The target was a peptidylprolyl isomerase from Aspergillus, or one domain of it: MGLERKVLSSGNGVDFPTSQDKVTVRYTLGLYDSSKADNNFMGDVIMASYGPPQTIPLEPGSNIRGFLEGVPQMSLGEHAILTFTPDMGLGEQGVYRRDGPLVTMNIPAHTNYVLDIELLAINDKKA

The starting binder was a nanobody (VHH), numbered here sequentially along its chain: QVKLEESGGGLVQAGGSLRLSCAASGRTFSIYAMGWFRQTPGKERELVAAIYWRIDKTHYADSVKGRFTISRDNAKSTVYLQMNSLKPEDTAVYYCAAVGFLSLRLYWGPGTQVTVSS

Structure prediction before any mutation:
């Protein structure tokens, strides 16, 4: 199983996004670290929404598979931790860049991802 | 389908200035960062400047610090590069680049020529 979901706070249990929707989210994406149980196994941070929530489409091919497959399982208002294998992220090979935000990325090979995410809106419907 | 479109290139004398613009369009694209690369024949593309889309943080190559300024207009999905005190060695094709949120791959514009004459 490539994707696990741990619900931190339940959503409304009735409104689930589809691949035709855009979602408004707040999130932090990091590398899985087994020593970080007190932080939902979130190790080094790769990316975060920073500041205001961000509206992101769910159509196929628009994003990494962990996000596109995990978010439709969440209901409106839900806060969850999505943990997924490298094939649902950027693949089994790592990414090593050193030249600023466009090319500075340090994702070791064979490392799972941890996505802490809040689903704040589905299209125009707010939680 | 993400589309990046540069403008503002051209011919300028040394010591002059140019301002490049790059607009991002297309659905399914949430910008994490944008920036500029440049390339001269026979060499690899090099990063010139980059800007985070949601925080006030920038990065510059050492060769352009103090002369170039990157800025953005989030409402227009547009990044700018103000190039001052231009030198002949700044001559290159300048490429706009963007990285989308959670996709983590670079998208590229077709490039715009900047030529700085002596």

The site included a largely hydrophobic patch formed by target Tyr27, Leu29, Met47 and Ile56 on strands, Ile64 and Leu90 in loops, and Phe67 on a helix. The binder's CDR3 covered it with Phe101, Leu102 and Leu104. Polar target residues such as Gln54, Ser62 and Asn63 lay alongside, and a target loop spanning Asp99 to Val103 met both framework and CDR residues. All structures and effects on binding were computed rather than measured.

The first design combined G35T and L102N, and its predicted binding was weaker than that of the starting nanobody, which remained the reference. Binder Leu102 had rested against target Tyr27, Leu29, Ile64 and Phe67, while Gly35 in CDR1 had only grazed the target's own Leu102. The variant could not be placed reliably. A polar amide probably suited the hydrophobic patch poorly, although either change could have been responsible.

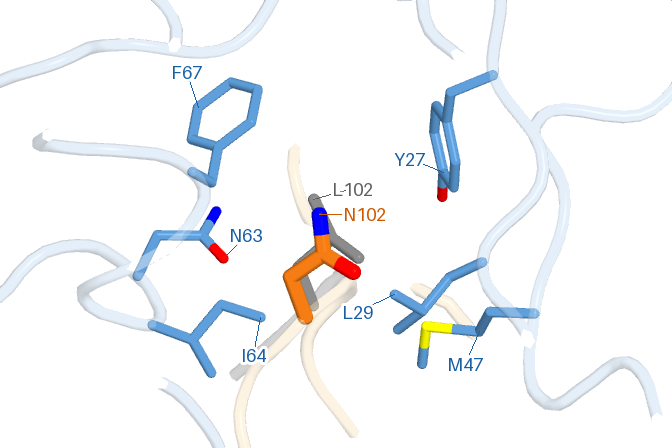
L102N overlaid on the reference pose, with the old side chain gray, the new one orange, and target residues including Tyr27, Leu29, Ile64 and Phe67 blue. Here and below, any dashes link polar atoms that lie close in one sampled model; the text goes by what most predictions agree on, which may be fewer bonds.

Pairing I31L with G35Y, both in CDR1, also weakened predicted binding. Ile31 and Gly35 had made only marginal contact with target Gln54 and Leu102, respectively, and no dependable model of the new complex emerged. A tyrosine ring may have needed more room than the glycine position offered, but the contacts did not establish a cause.

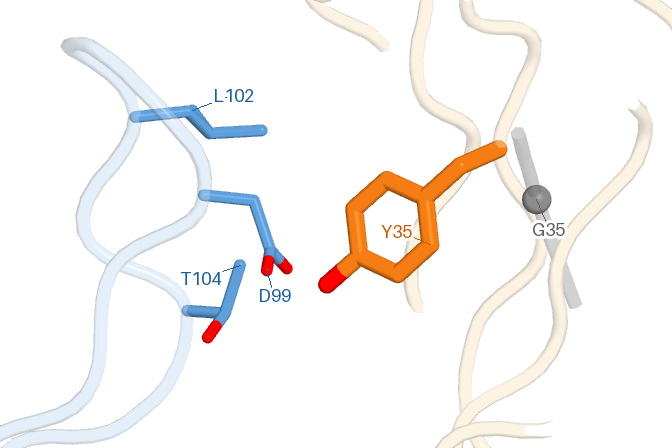
G35Y with target Asp99, Leu102 and Thr104.

L102R, made alone, gave weaker predicted binding. The binder's placement was again uncertain, but this time the loss could be assigned to a single position. The likely reason was the cost of bringing a charged group into the surroundings of target Tyr27, Leu29, Ile64 and Phe67, which offered no opposite charge.

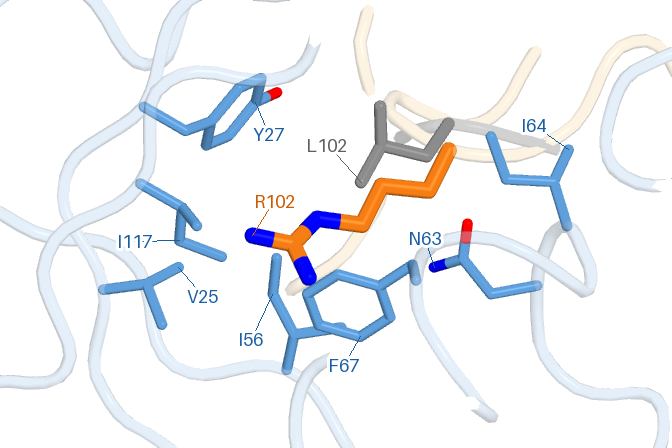
L102R overlaid on the reference pose, with target Tyr27, Ile56, Ile64 and Phe67.

With F101Y in CDR3, predicted binding was essentially unchanged. Like phenylalanine, the tyrosine lay against target Tyr27 and Gln54 and formed a backbone hydrogen bond to Asn63, but it touched Ser49 in place of Ile56. Its added hydroxyl found no hydrogen-bond partner on the target, consistent with an even exchange.

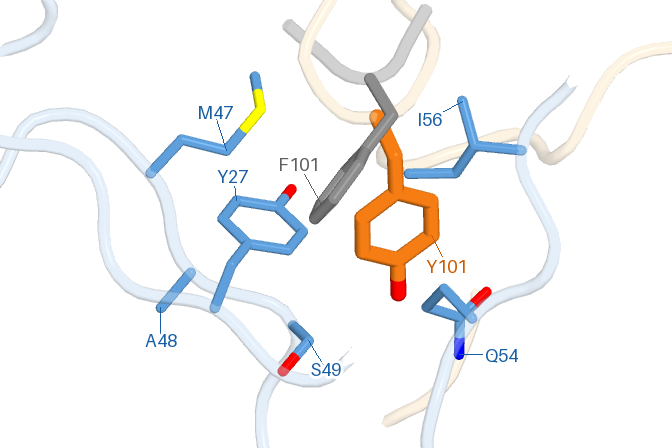
F101Y with target Tyr27, Ser49, Gln54 and Ile56.

A design carrying A50W in CDR2 and V99I in CDR3 was predicted to bind about as well as the reference. Ala50 had contacted target Pro101 and Leu102, whereas the tryptophan contacted Gly100 and Pro101, and binder His59 lost its contact with Gly100. Ile99 stayed against target Leu102 and also reached Met47. The extra bulk appeared to redistribute packing without improving it.

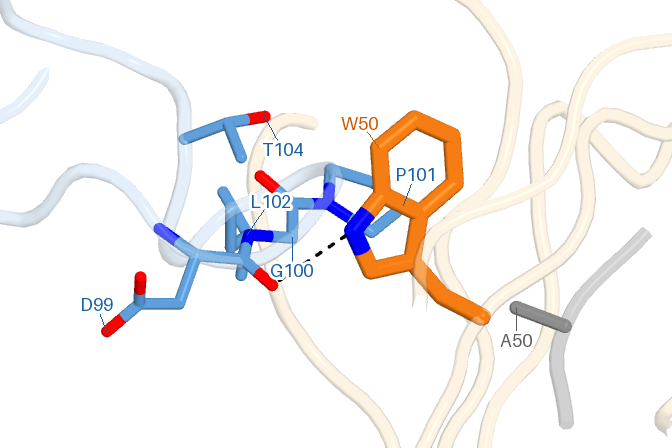
A50W with target Asp99, Gly100, Pro101 and Leu102.

The CDR3 change R105K made no appreciable difference to predicted binding. Arginine had only brushed target Gly61, and lysine made no persistent contact. The change preserved the positive charge at a position that seemed to have little to lose.

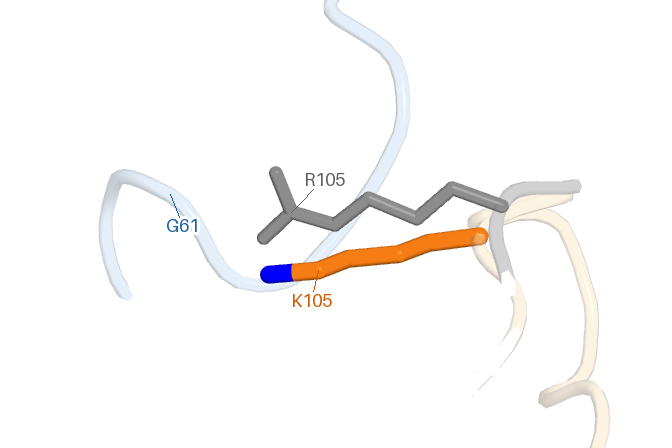
R105K with target Gly61.

T28V and S103L together left predicted binding where it was. In CDR1, Thr28 had scarcely reached target Pro57, and valine found no lasting partner. In CDR3, Ser103 had skimmed target Ser62, Asn63, Ile64 and Leu90, while leucine settled against Asn63. Laying a hydrocarbon side chain on this polar residue presumably offered little gain.

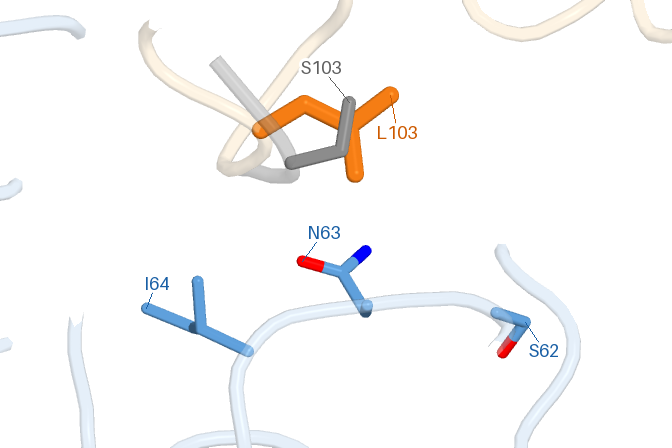
S103L with target Ser62, Asn63 and Ile64.

When F101H was combined with L102M, predicted binding became much stronger. His101 kept the phenylalanine's packing against target Tyr27, Gln54 and Ile56, and it hydrogen-bonded to Tyr27 and Gln54 in place of the earlier backbone bond to Asn63. Met102 retained target Tyr27, Ile64 and Phe67, exchanged Leu29 for Leu115, and formed a backbone-to-backbone hydrogen bond with Ile64. Binder Ser103 and Tyr107 also gained hydrogen bonds to target Ser62.

A ring with polar nitrogens plausibly suited the edge of the patch, while a flexible nonpolar chain could adapt to its interior. Neither change was tested alone, so the gain belonged to the pair. This design became the reference.

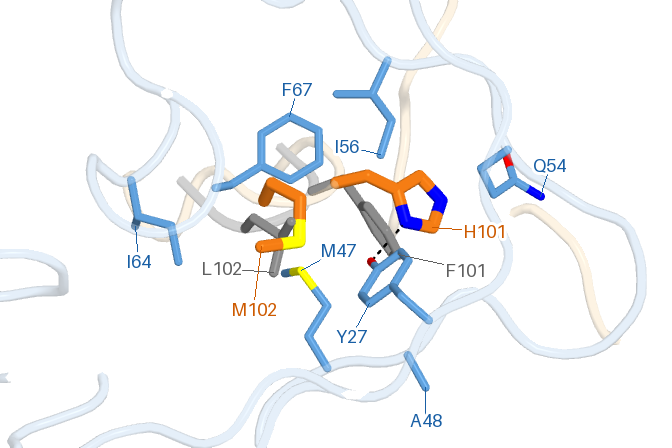
F101H and L102M with target Tyr27, Gln54, Ile56, Ile64 and Phe67.

Adding F29D and G100L strengthened predicted binding further. Phe29 in CDR1 had had no regular partner on the target, whereas Asp29 formed a salt bridge with target Lys22 and a backbone hydrogen bond to Gln54. Leu100 in CDR3, like the glycine before it, hardly touched target Met47. Elsewhere, binder Arg54 gained a hydrogen bond to target Gln54, and Met102 traded packing on target Ile64 for Leu29 and Ile56. The new charge pair was the most visible explanation, but replacing a glycine could also have restrained CDR3. Both changes were carried into the new reference.

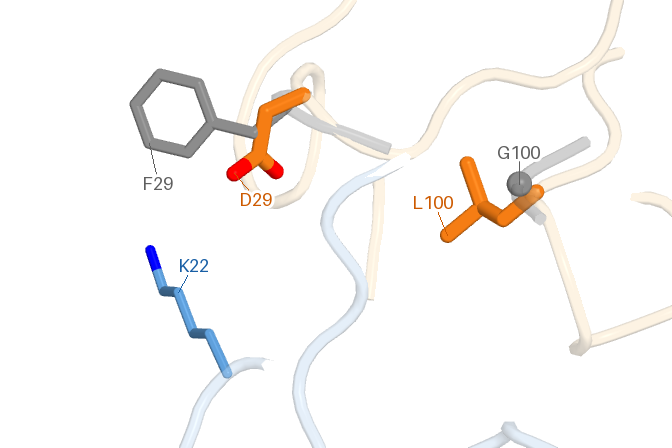
F29D and G100L with target Lys22.

Against this reference, Y32D in CDR1 weakened predicted binding. The tyrosine had spanned target Met47, Tyr50 and Pro101, of which aspartate reached only Met47. Binder Ser103 also lost its hold on target Ser62. A short, charged side chain was probably a poor substitute for a broad ring on this mostly nonpolar surface.

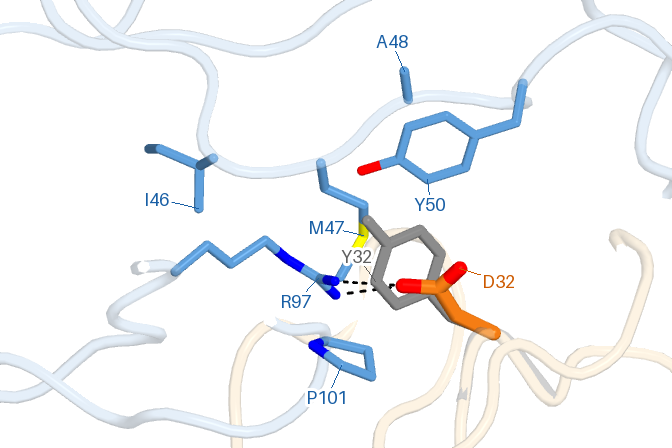
Y32D with target Met47, Tyr50 and Pro101.

Y32W with Y107G yielded about the same predicted binding as the reference. Tryptophan preserved the contacts with target Met47, Tyr50 and Pro101 and added a hydrogen bond to the backbone of Ala48. Target Ser62 lost its hydrogen bonds with binder Tyr107 and Ser103, though its backbone gained one from Arg27, and binder Ala33 came away from target Leu102. Another aromatic ring thus seemed acceptable at position 32, although gains and losses may have cancelled.

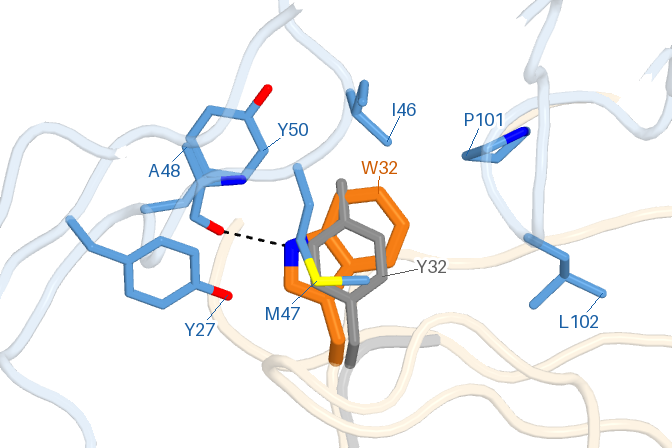
Y32W with target Met47, Ala48, Tyr50 and Pro101.

The combination of R27L and H101L made predicted binding much weaker. Arg27 in CDR1 had lain against target Pro57 and hydrogen-bonded to Asn63, and leucine did neither. Leu101 still touched target Gln54 and Ile56, but it lacked the histidine's hydrogen bonds and its packing on Tyr27 and Ser49. Binder Asp29, Met102 and Ser103 lost contacts as well. Both changes removed polar interactions, and this design alone could not separate their effects.

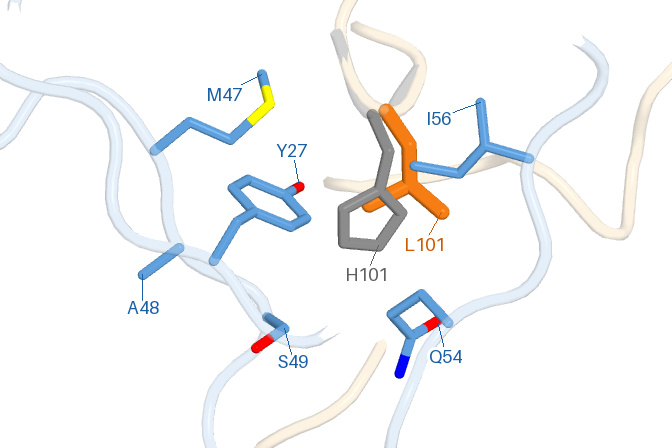
H101L, from the design that also carried R27L, with target Tyr27, Ser49, Gln54 and Ile56.

H101L by itself also gave much weaker predicted binding, showing that a large loss did not require R27L. Leucine again kept only target Gln54 and Ile56, and binder Asp29 again lost its backbone bond to Gln54. New packing by binder Arg54, Met102 and Leu104 did not compensate. The histidine's value probably lay in combining a flat ring with hydrogen bonds to target Tyr27 and Gln54.

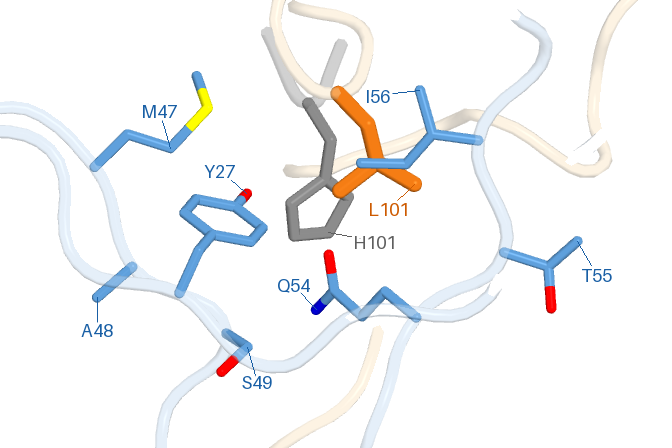
H101L alone, with target Tyr27, Ser49, Gln54, Thr55 and Ile56.

Predicted binding held steady with Y107T. The tyrosine, at the end of CDR3, had hydrogen-bonded to target Ser62, and the shorter threonine made no stable contact. That bond appeared dispensable, perhaps because water could readily replace it.

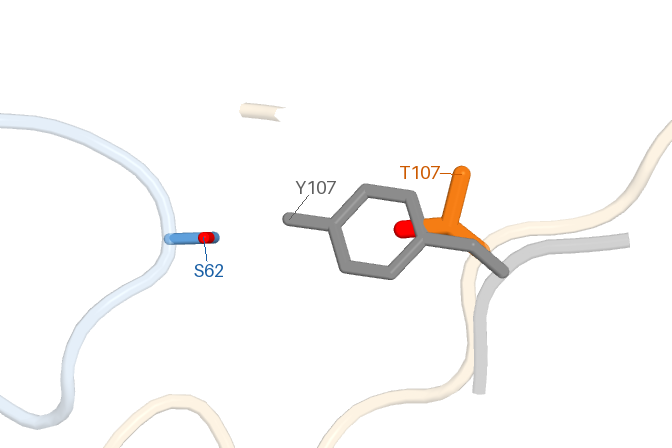
Y107T with target Ser62.

S103D produced stronger predicted binding and was carried forward as the reference. Serine had packed against and hydrogen-bonded to target Ser62, whereas Asp103 bonded through its backbone to Asn63. Binder Arg27 and Ser30 gained hydrogen bonds to the backbones of target Ser62 and Thr55, respectively, and Arg54 reached target Pro52, while Tyr107 released Ser62. The carboxylate itself formed no salt bridge with the target, so the benefit may have come from a small resettling of the binder's loops.

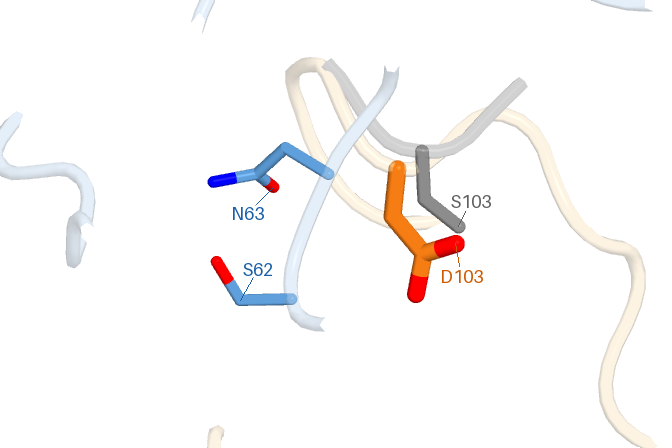
S103D with target Ser62 and Asn63.

A33S together with L104P led to weaker predicted binding. Binder Leu104 had contacted target Leu29, Met47, Ile64 and Leu90, and proline kept only Ile64 and Leu90. In CDR1, Ser33 merely grazed target Leu102, against which alanine had packed. Binder Asp103 also lost its backbone bond to target Asn63, and Met102 shifted from target Leu29 to Ile64. Proline's short reach and constrained backbone may have disturbed CDR3, though the polar serine could have contributed.

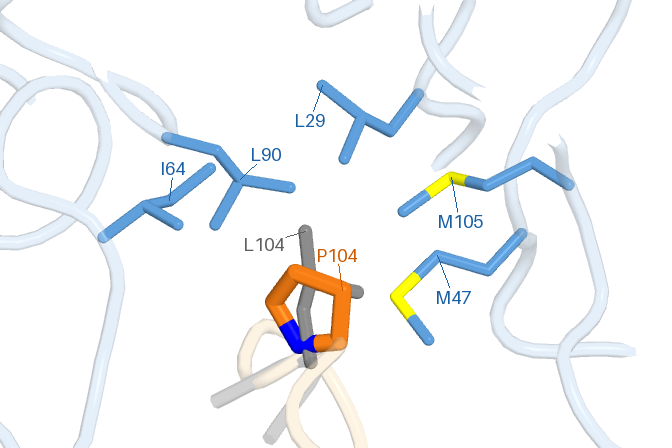
L104P with target Leu29, Met47, Ile64 and Leu90.

With A33G and L104I at the same positions, predicted binding was much weaker than that of the reference. Isoleucine retained target Met47, Ile64 and Leu90 but missed Leu29, and glycine made little contact with target Leu102. Farther away, binder Phe37 also lost target Leu102, and Asp29 lost its salt bridge to Lys22 and its bond to Gln54. Altered branching at 104, added flexibility at 33, or both may have shifted how the binder sat on the site.

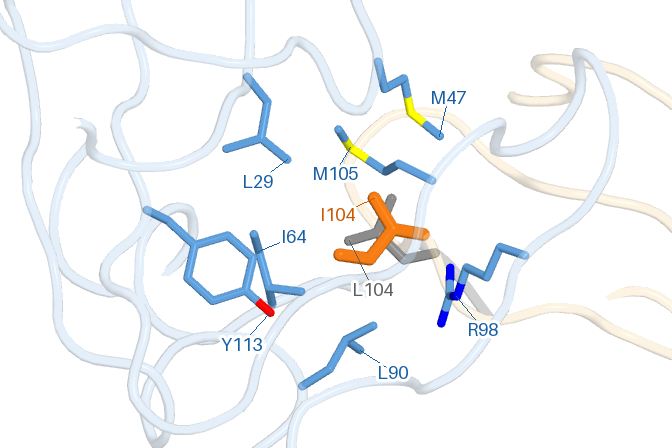
L104I with target Leu29, Met47, Ile64, Leu90 and Met105.

The best design overall carried F29D, G100L, H101 and M102 from F101H and L102M, and S103D, and its predicted binding was much stronger than that of the starting nanobody. Its sequence was: QVKLEESGGGLVQAGGSLRLSCAASGRTDSIYAMGWFRQTPGKERELVAAIYWRIDKTHYADSVKGRFTISRDNAKSTVYLQMNSLKPEDTAVYYCAAVLHMDLRLYWGPGTQVTVSS

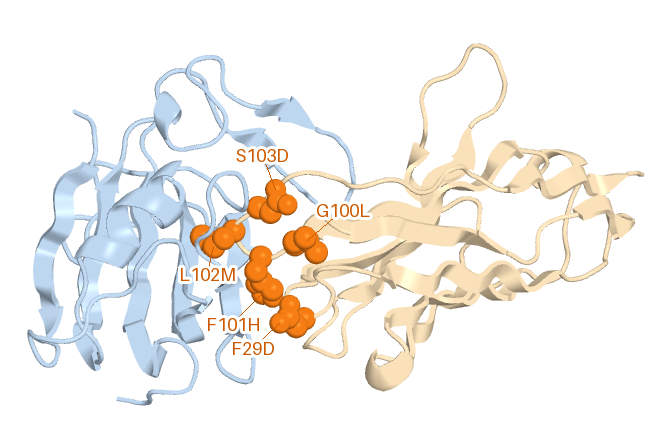
The final complex, with the target pale blue, the binder pale orange and side chains that differ from the start as orange spheres.

Taken together, the predictions favored a CDR3 that filled the hydrophobic patch and hydrogen-bonded along its edge. At binder position 101 they favored histidine, bonded to target Tyr27 and Gln54, accompanied by a flexible, nonpolar methionine at 102 that reached target Phe67 and Leu115. Aspartate was preferred to serine at 103, beside target Asn63. Leucine at 104, against target Leu29, Met47, Ile64 and Leu90, was best retained together with alanine at 33. In CDR1, the predictions also favored an aromatic ring at 32 over target Met47 and Tyr50, and an aspartate at 29 facing target Lys22, the latter introduced only alongside leucine at 100.

The clearest changes to avoid, by prediction, were arginine at binder position 102, aspartate at 32 and leucine in place of His101. Designs with larger residues at 35, asparagine at 102, or joint replacements at 33 and 104 were also disfavored, although those changes were never isolated. Extra bulk at 50 and 99 and the substitutions at 105 and 107 made little computed difference. Overall, the predictions favored closely fitting nonpolar side chains on the patch, with polar and charged groups kept to its rim.